Student: The target is HicB, a bacterial protein annotated as a pilus assembly protein. What is the site like?

Tutor: It spans strands, loops and a helical face, mixing acidic patches with aromatic side chains and exposed backbone.

Student: The target sequence is: MKPEDRYHRFVRWSDEDQCYIGYCPDLYFGGTCHGEQEEATYAELCSIVRDEIAHRLAKGEVLPKPAVRATRDLDFAAA

The starting binder, a nanobody, is: DVQLQASGGGSVQAGGSLRLSCVASQNSFIIRLWGWYRQVPGSQRERVALIDERSATYAGSVEGRFTISRDNAKNSIYLQMNNLKPEDSAVYYCRAKGLEEYWGQGTQVTVSS

Predicted structure:
Amino acid sequence: MKPEDRYHRFVRWSDEDQCYIGYCPDLYFGGTCHGEQEEATYAELCSIVRDEIAHRLAKGEVLPKPAVRATRDLDFAAA
Amino acid sequence: DVQLQASGGGSVQAGGSLRLSCVASQNSFIIRLWGWYRQVPGSQRERVALIDERSATYAGSVEGRFTISRDNAKNSIYLQMNNLKPEDSAVYYCRAKGLEEYWGQGTQVTVSS
């Protein structure tokens, strides 16, 4: 089990930015990284999260509780 | 809750330079992904540059001429614009990219030939 496995991570396409944006809402507000290739952006996101966990543990910080869950897209119902 | 202030616009001759600044005021959040955007009246807003902690990405029309940078201590980003062209004239906006979108006020850039 890798350190980042406990936190939900995802990438989303941004039409405005014409790229993928990586997210980890338990650790970061908003986007954390970006890239033109979905899989590479996800790999970068995983590396960022792993480095963040290592940094916080080295400082003796308590990691946040994993809390992120899927939410239905309410705009789906309006269409 | 986060306010962004873009500044540094003005009028210059073609071939000139300007440096734009964007400062985030009042934040209890770390902003890791920022962008510069520009808009000419009647057109869609276009991405000029994005920056995260590891890399920056540019629109093809500005690559090699514009440089985005960040100063985490000042909660700021910058856009150095060199070799400006009349087609770079626009209102420039900065943005903190997140699940909830935050926009700065625009700053006008006007490039005369």
């Amino acid at each position: 089990m890798k350190p980042e496995d406990r936190y939900h991570r995802f990438v989303r396409w941004s039409d405005e930015d014409q790229c993928y944006i990586g997210y980890c809402p338990d650790l970061y507000f908003g986007g954390t990284c970006h890239g033109e290739q979905e899989e590479a952006t996800y790999a970068e996101l995983c590396s960022i999260v792993r480095d963040e966990i290592a940094h916080r543990l080295a400082k003796g910080e308590v990691l946040p509780k994993p809390a992120v869950r899927a939410t239905r897209d309410l705009d789906f119902a309006a269409a | 809750d986060v306010q962004l202030q873009a500044s540094g616009g003005g009028s210059v001759q073609a071939g000139g330079s300007l440096r734009l600044s964007c400062v985030a005021s009042q934040n209890s959040f770390i902003i890791r992904l920022w962008g510069w955007y520009r808009q000419v009246p009647g057109s869609q807003r276009e991405r000029v540059a994005l920056i995260d902690e590891r890399s920056a990405t540019y629109a093809g029309s500005v690559e090699g001429r514009f440089t985005i940078s960040r100063d985490n201590a000042k909660n700021s980003i910058y856009l150095q614009m060199n070799n400006l062209k009349p087609e770079d004239s626009a209102v420039y906006y900065c943005r903190a990219k997140g699940l909830e979108e935050y926009w700065g006020q625009g700053t006008q850039v006007t490039v005369s030939s």

Tutor: Numbering runs sequentially along each chain, not by an antibody scheme. All structures and binding effects here come from computation, not measurement.

Student: The first step is T57S. In the binder's CDR2, Thr57 rests against target His34 and hydrogen-bonds to it. What happens?

Tutor: The edit is predicted to be helpful and enters the working design. Serine keeps the hydrogen bond without the packing, so the hydroxyl seems sufficient here.

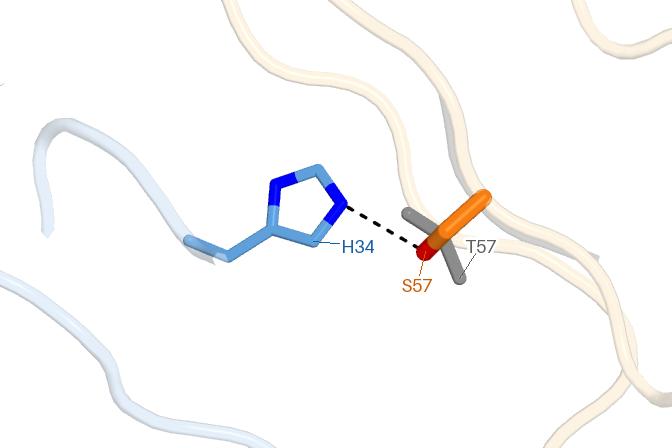
T57S beside target His34, with the old side chain gray, the new one orange and target residues blue. Dashes in these pictures mark polar contacts in a single prediction; the description keeps to bonds found in a majority of the models.

Student: What about R32G with S55R? Binder Arg32 lies against target Tyr28 and Thr32, while Ser55 grazes target His34.

Tutor: Predicted affinity is higher, and both edits stay. Arg55 hydrogen-bonds to target His34. Gly32 makes little contact, but binder Ile30 gains packing against target Tyr28 and a backbone hydrogen bond with target Phe29. Removing bulk may let CDR1 settle closer, though this step cannot separate the edits.

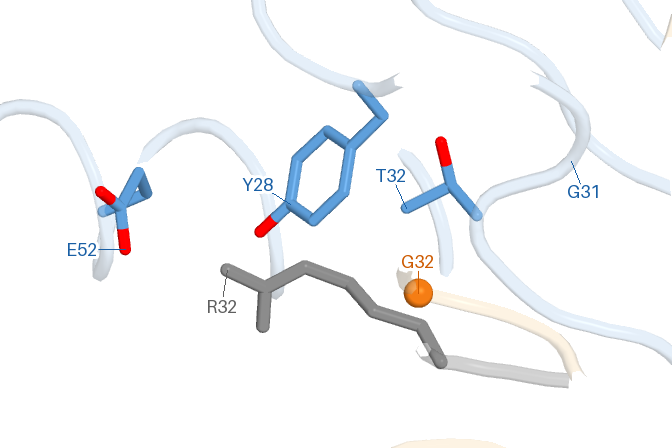
R32G near target Tyr28, Gly31, Thr32 and Glu52.

Student: And L33R with L99Y? Binder Leu33 contacts target Ile21, Gly31 and His34; Leu99 contacts target Phe10 and Tyr23.

Tutor: The pair underperforms in silico and is dropped. Arg33 forms a salt bridge with target Asp17, but binder Tyr37 and Arg47 lose their hydrogen bonds to that residue, and Tyr99 only brushes target Arg12. The new bridge probably cannot repay those losses.

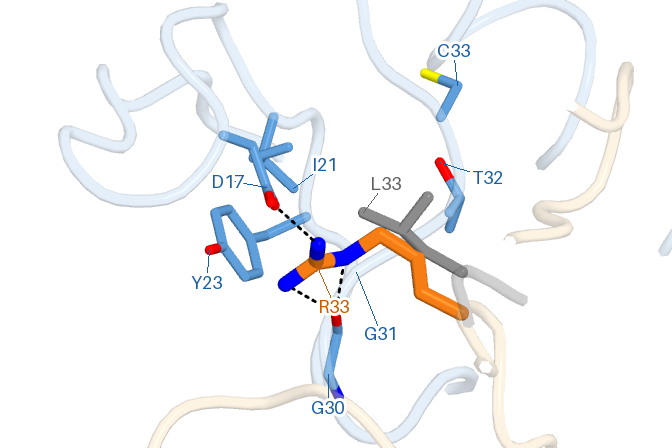
L33R among target Asp17, Ile21, Gly30 and Gly31.

Student: Binder Asp52 touches target Cys33 and hydrogen-bonds to target His34's backbone and side chain. What does D52V do?

Tutor: It is predicted to be very harmful, so Asp52 stays. No reliable bound arrangement emerges to inspect, but valine's inability to make those hydrogen bonds is a plausible cause.

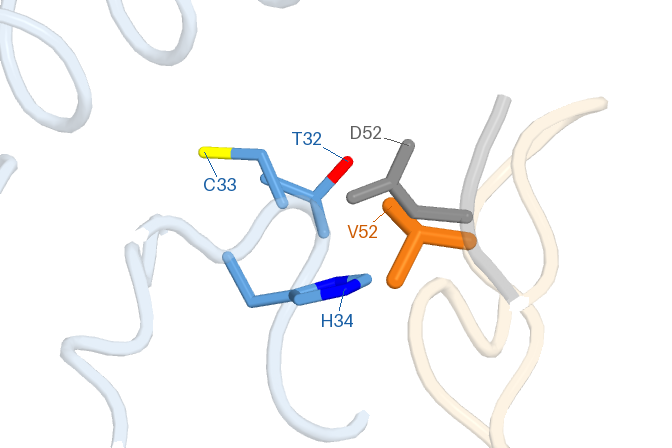
D52V beside target Thr32, Cys33 and His34.

Student: How does R55K fare, given binder Arg55's hydrogen bonds to target His34?

Tutor: Predicted affinity is about the same, and the working design keeps arginine. Lysine retains the bond to His34's backbone and pairs with target Glu44, while binder Arg54 loses its own bridge there. That looks like an even trade.

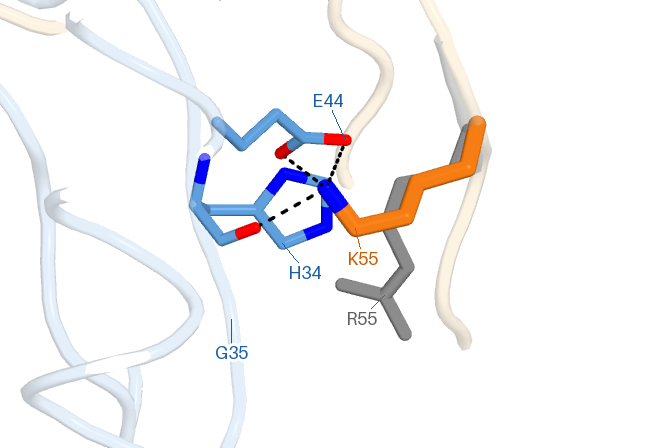
R55K near target His34 and Glu44.

Student: Consider I30T with R54G. Binder Ile30 touches target Tyr28 and Glu52. Arg54 bridges to target Glu44 and Asp51, also contacting Ser47 and Ile48 on that helix.

Tutor: This variant is expected to be a much weaker binder and is discarded. Thr30 keeps its backbone bond and adds a hydrogen bond to target Arg56, but Gly54 makes no lasting contact. Losing arginine's grip on the acidic helix is the likelier cause, although neither edit is tested alone.

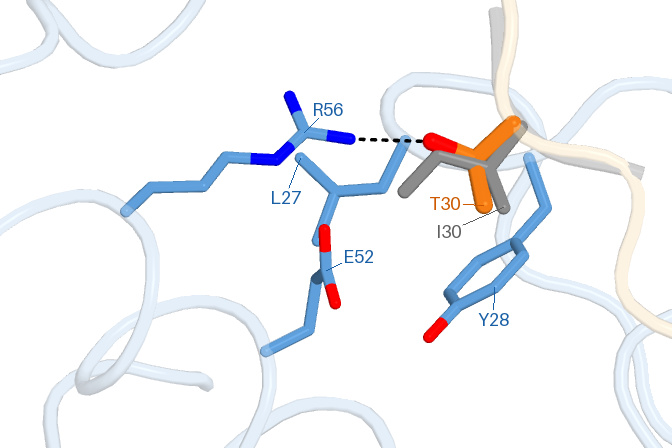
I30T near target Tyr28, Glu52 and Arg56.

Student: What of L50Y with E101H? Binder Leu50 sits against target Asp17 and His34, and Glu101 lies near the like-charged target Glu16.

Tutor: Predicted affinity is far lower, so neither is kept. His101 removes the repulsion but has no stable partner. Tyr50 hydrogen-bonds to target Asp17 and reaches target Cys19, while binder Arg47 loses its bond to Asp17's backbone. The larger ring may displace neighbouring framework contacts.

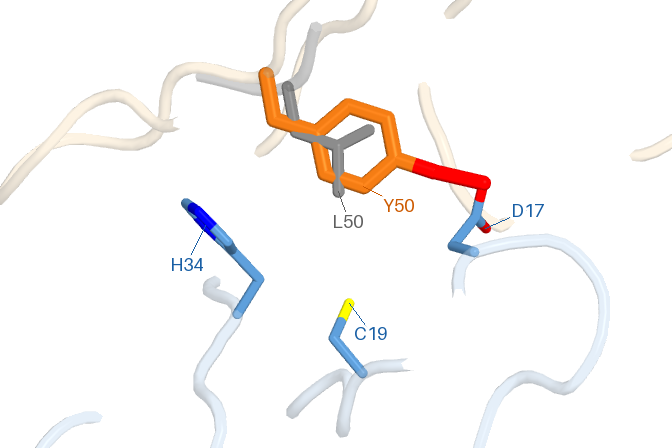
L50Y beside target Asp17, Cys19 and His34.

Student: Next is L33M with A96W. Binder Leu33 nestles against target Ile21, Gly31 and His34, whereas Ala96 has no consistent contact.

Tutor: The pair underperforms badly in silico and is set aside. Methionine preserves leucine's contacts, and Trp96 covers target Phe29 and Gly30. However, binder Val2 and Ile30 lose their contacts with that phenylalanine, including the backbone bond. Tryptophan may crowd them out, though methionine could contribute.

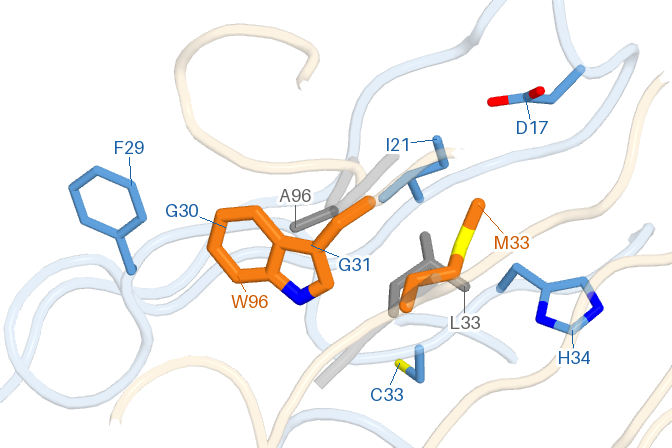
L33M and A96W near target Ile21, Phe29, Gly30 and His34.

Student: Binder Gly32 only skims the target around Tyr28 and Thr32. What comes of G32Y?

Tutor: It is predicted to be harmful, and glycine remains. Tyr32 leans on target Tyr28, but binder Ile30 loses its packing and its backbone bond to target Phe29. Like the original arginine, tyrosine seems too bulky for a close CDR1 fit.

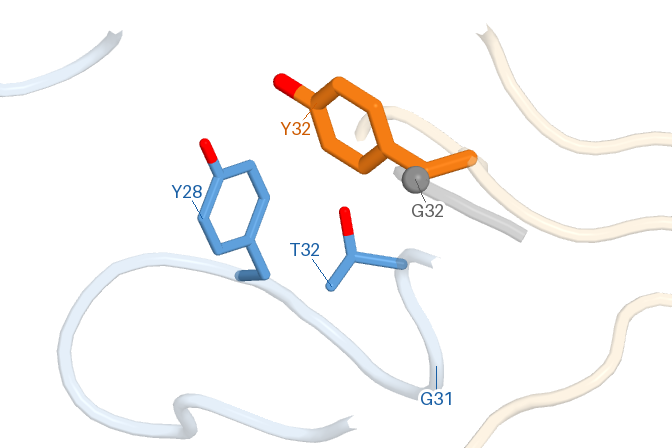
G32Y beside target Tyr28, Gly31 and Thr32.

Student: How about K97G with L99E, in CDR3? Binder Lys97 forms salt bridges with target Glu16 and Asp17; Leu99 rests on target Phe10 and Tyr23.

Tutor: This outperforms the working design in silico and replaces it. Gly97 gives up the bridges but keeps a backbone hydrogen bond with target Gly31. Glu99 pairs with target Arg12 and hydrogen-bonds to target Tyr23. Either those new contacts or a less crowded loop could explain the gain.

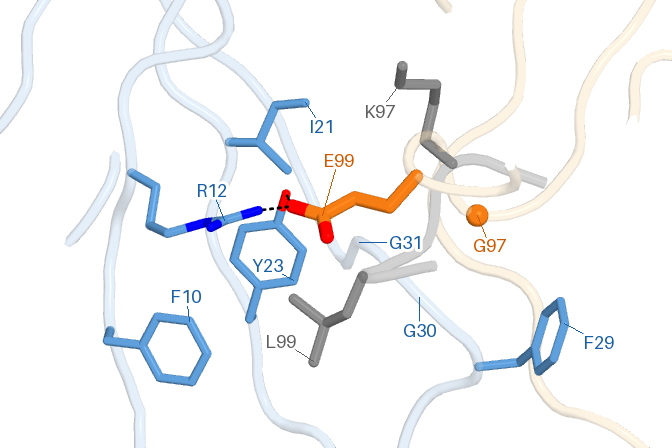
K97G and L99E near target Arg12, Tyr23 and Gly31.

Student: Binder Arg55 now simply lies against target His34. Does R55T matter?

Tutor: It is predicted to be harmless, but is not adopted. Threonine touches the same histidine, suggesting that positive charge is unnecessary here.

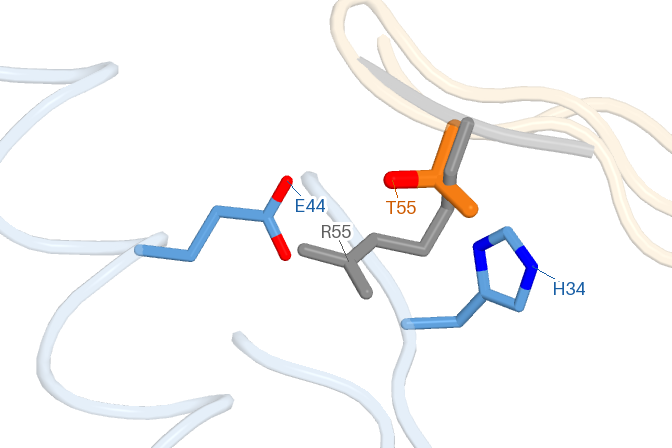
R55T near target His34 and Glu44.

Student: And L50D with E99M? Binder Leu50 touches target Asp17 and His34, while Glu99 engages target Arg12 and Tyr23.

Tutor: A much weaker binder is expected, so both are rejected. Asp50 hydrogen-bonds to target His34, but binder Arg47 loses hold of target Asp17. Met99 shifts to target Phe29 and Gly30. An acid beside Asp17 is probably repelled, though the lost Glu99 contacts may also count.

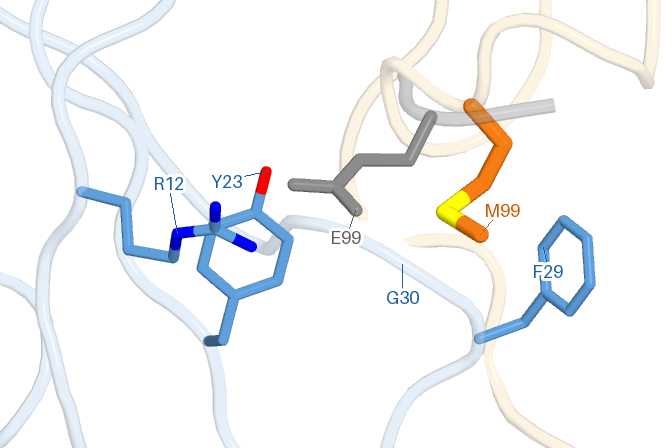
E99M among target Arg12, Tyr23, Phe29 and Gly30.

Student: What about L50F with S57F? Both binder residues meet target His34, Leu50 by packing and Ser57 by a hydrogen bond.

Tutor: Predicted affinity is lower, and the working design stands. Phe50 keeps leucine's partners, but Phe57 loses the hydrogen bond and hardly reaches the histidine. Binder Glu99 also loses its salt bridge. Two rings here may shift the whole fit.

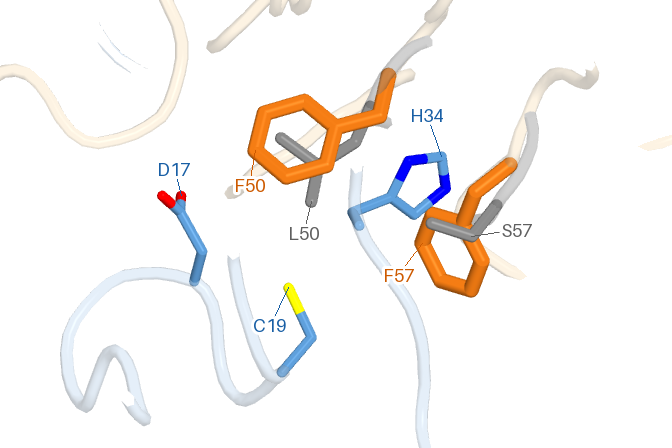
L50F and S57F beside target Asp17, Cys19 and His34.

Student: R55S restores the starting serine where binder Arg55 touches target His34. What follows?

Tutor: Predicted affinity is essentially unchanged, and Arg55 is retained. Serine makes only glancing contact with the histidine. That tolerance suggests R32G supplies most of the gain in the second step.

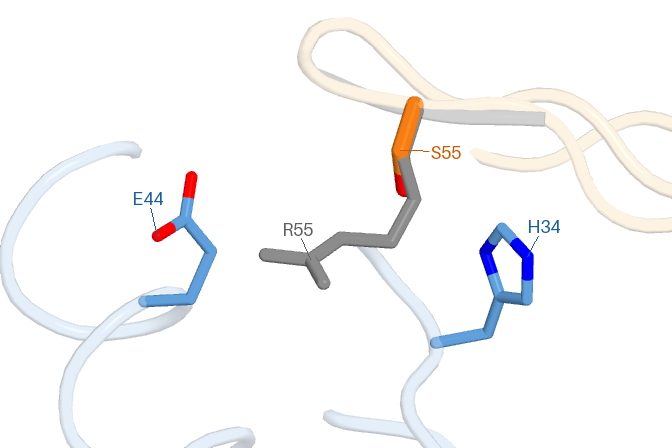
R55S near target His34 and Glu44.

Student: Binder Arg95 has a salt bridge with target Glu16. How does R95S do?

Tutor: The edit is predicted to be harmless, though it is not carried forward. Ser95 has no lasting partner, but binder Arg45 bridges to target Glu16 and Tyr37 moves against it, which may compensate.

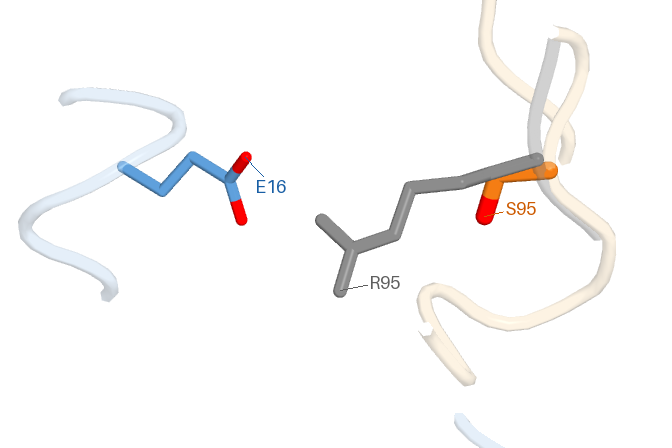
R95S beside target Glu16.

Student: And G97S with E99F? Binder Gly97 shares a backbone bond with target Gly31, and Glu99 contacts target Arg12 and Tyr23.

Tutor: The pair performs about equally in silico, leaving the working design unchanged. Ser97 keeps the backbone bond, while Phe99 finds no stable contact. Glu99's contacts thus seem dispensable, and shortening Lys97 may be what matters in the earlier gain.

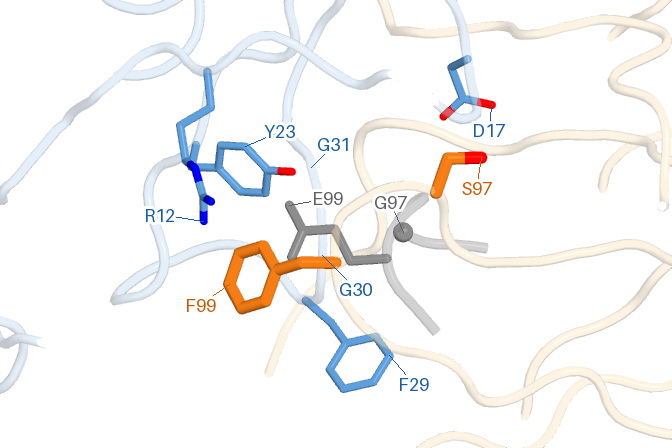
G97S and E99F near target Arg12, Tyr23 and Gly31.

Student: Which design is best overall?

Tutor: The one carrying R32G, S55R, T57S, K97G and L99E. It is expected to be a much stronger binder than the start, and its interface is confidently modelled. Its sequence is: DVQLQASGGGSVQAGGSLRLSCVASQNSFIIGLWGWYRQVPGSQRERVALIDERRASYAGSVEGRFTISRDNAKNSIYLQMNNLKPEDSAVYYCRAGGEEEYWGQGTQVTVSS

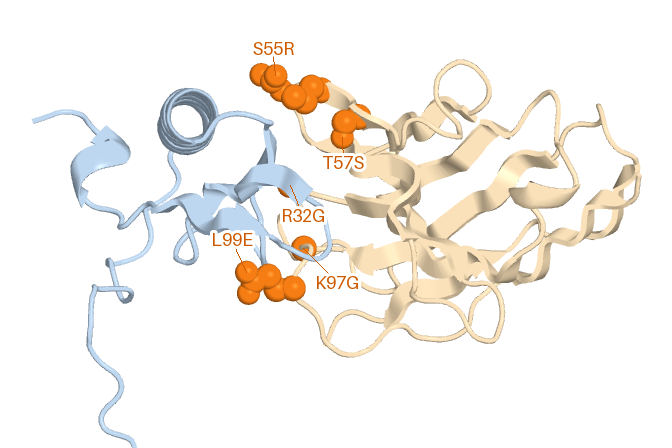
The final complex, with the target pale blue, the binder pale orange and side chains that differ from the start as orange spheres.

Student: So what does this target want from a binder?

Tutor: The predictions favor hydrogen bonds to target His34 from binder Asp52 and Ser57, and a positive Arg54 against the acidic helix. They favor glycine at binder position 32 and a small residue at 97, with the backbones of Ile30, Leu33 and Gly97 bonding to target Phe29 and Gly31.

Leucine appears to suit binder positions 33 and 50, leaving Tyr37 and Arg47 free to hold target Asp17, though that evidence comes from paired edits. Binder positions 55, 95 and perhaps 99 are more forgiving.

The predictions argue against stripping the polar side chains from binder positions 52 and 54, against bulk at 32, and more tentatively against rings at 50, 57 or 96 and an acid at 50. A new contact seems worth little when it displaces the backbone hydrogen bonds already in place.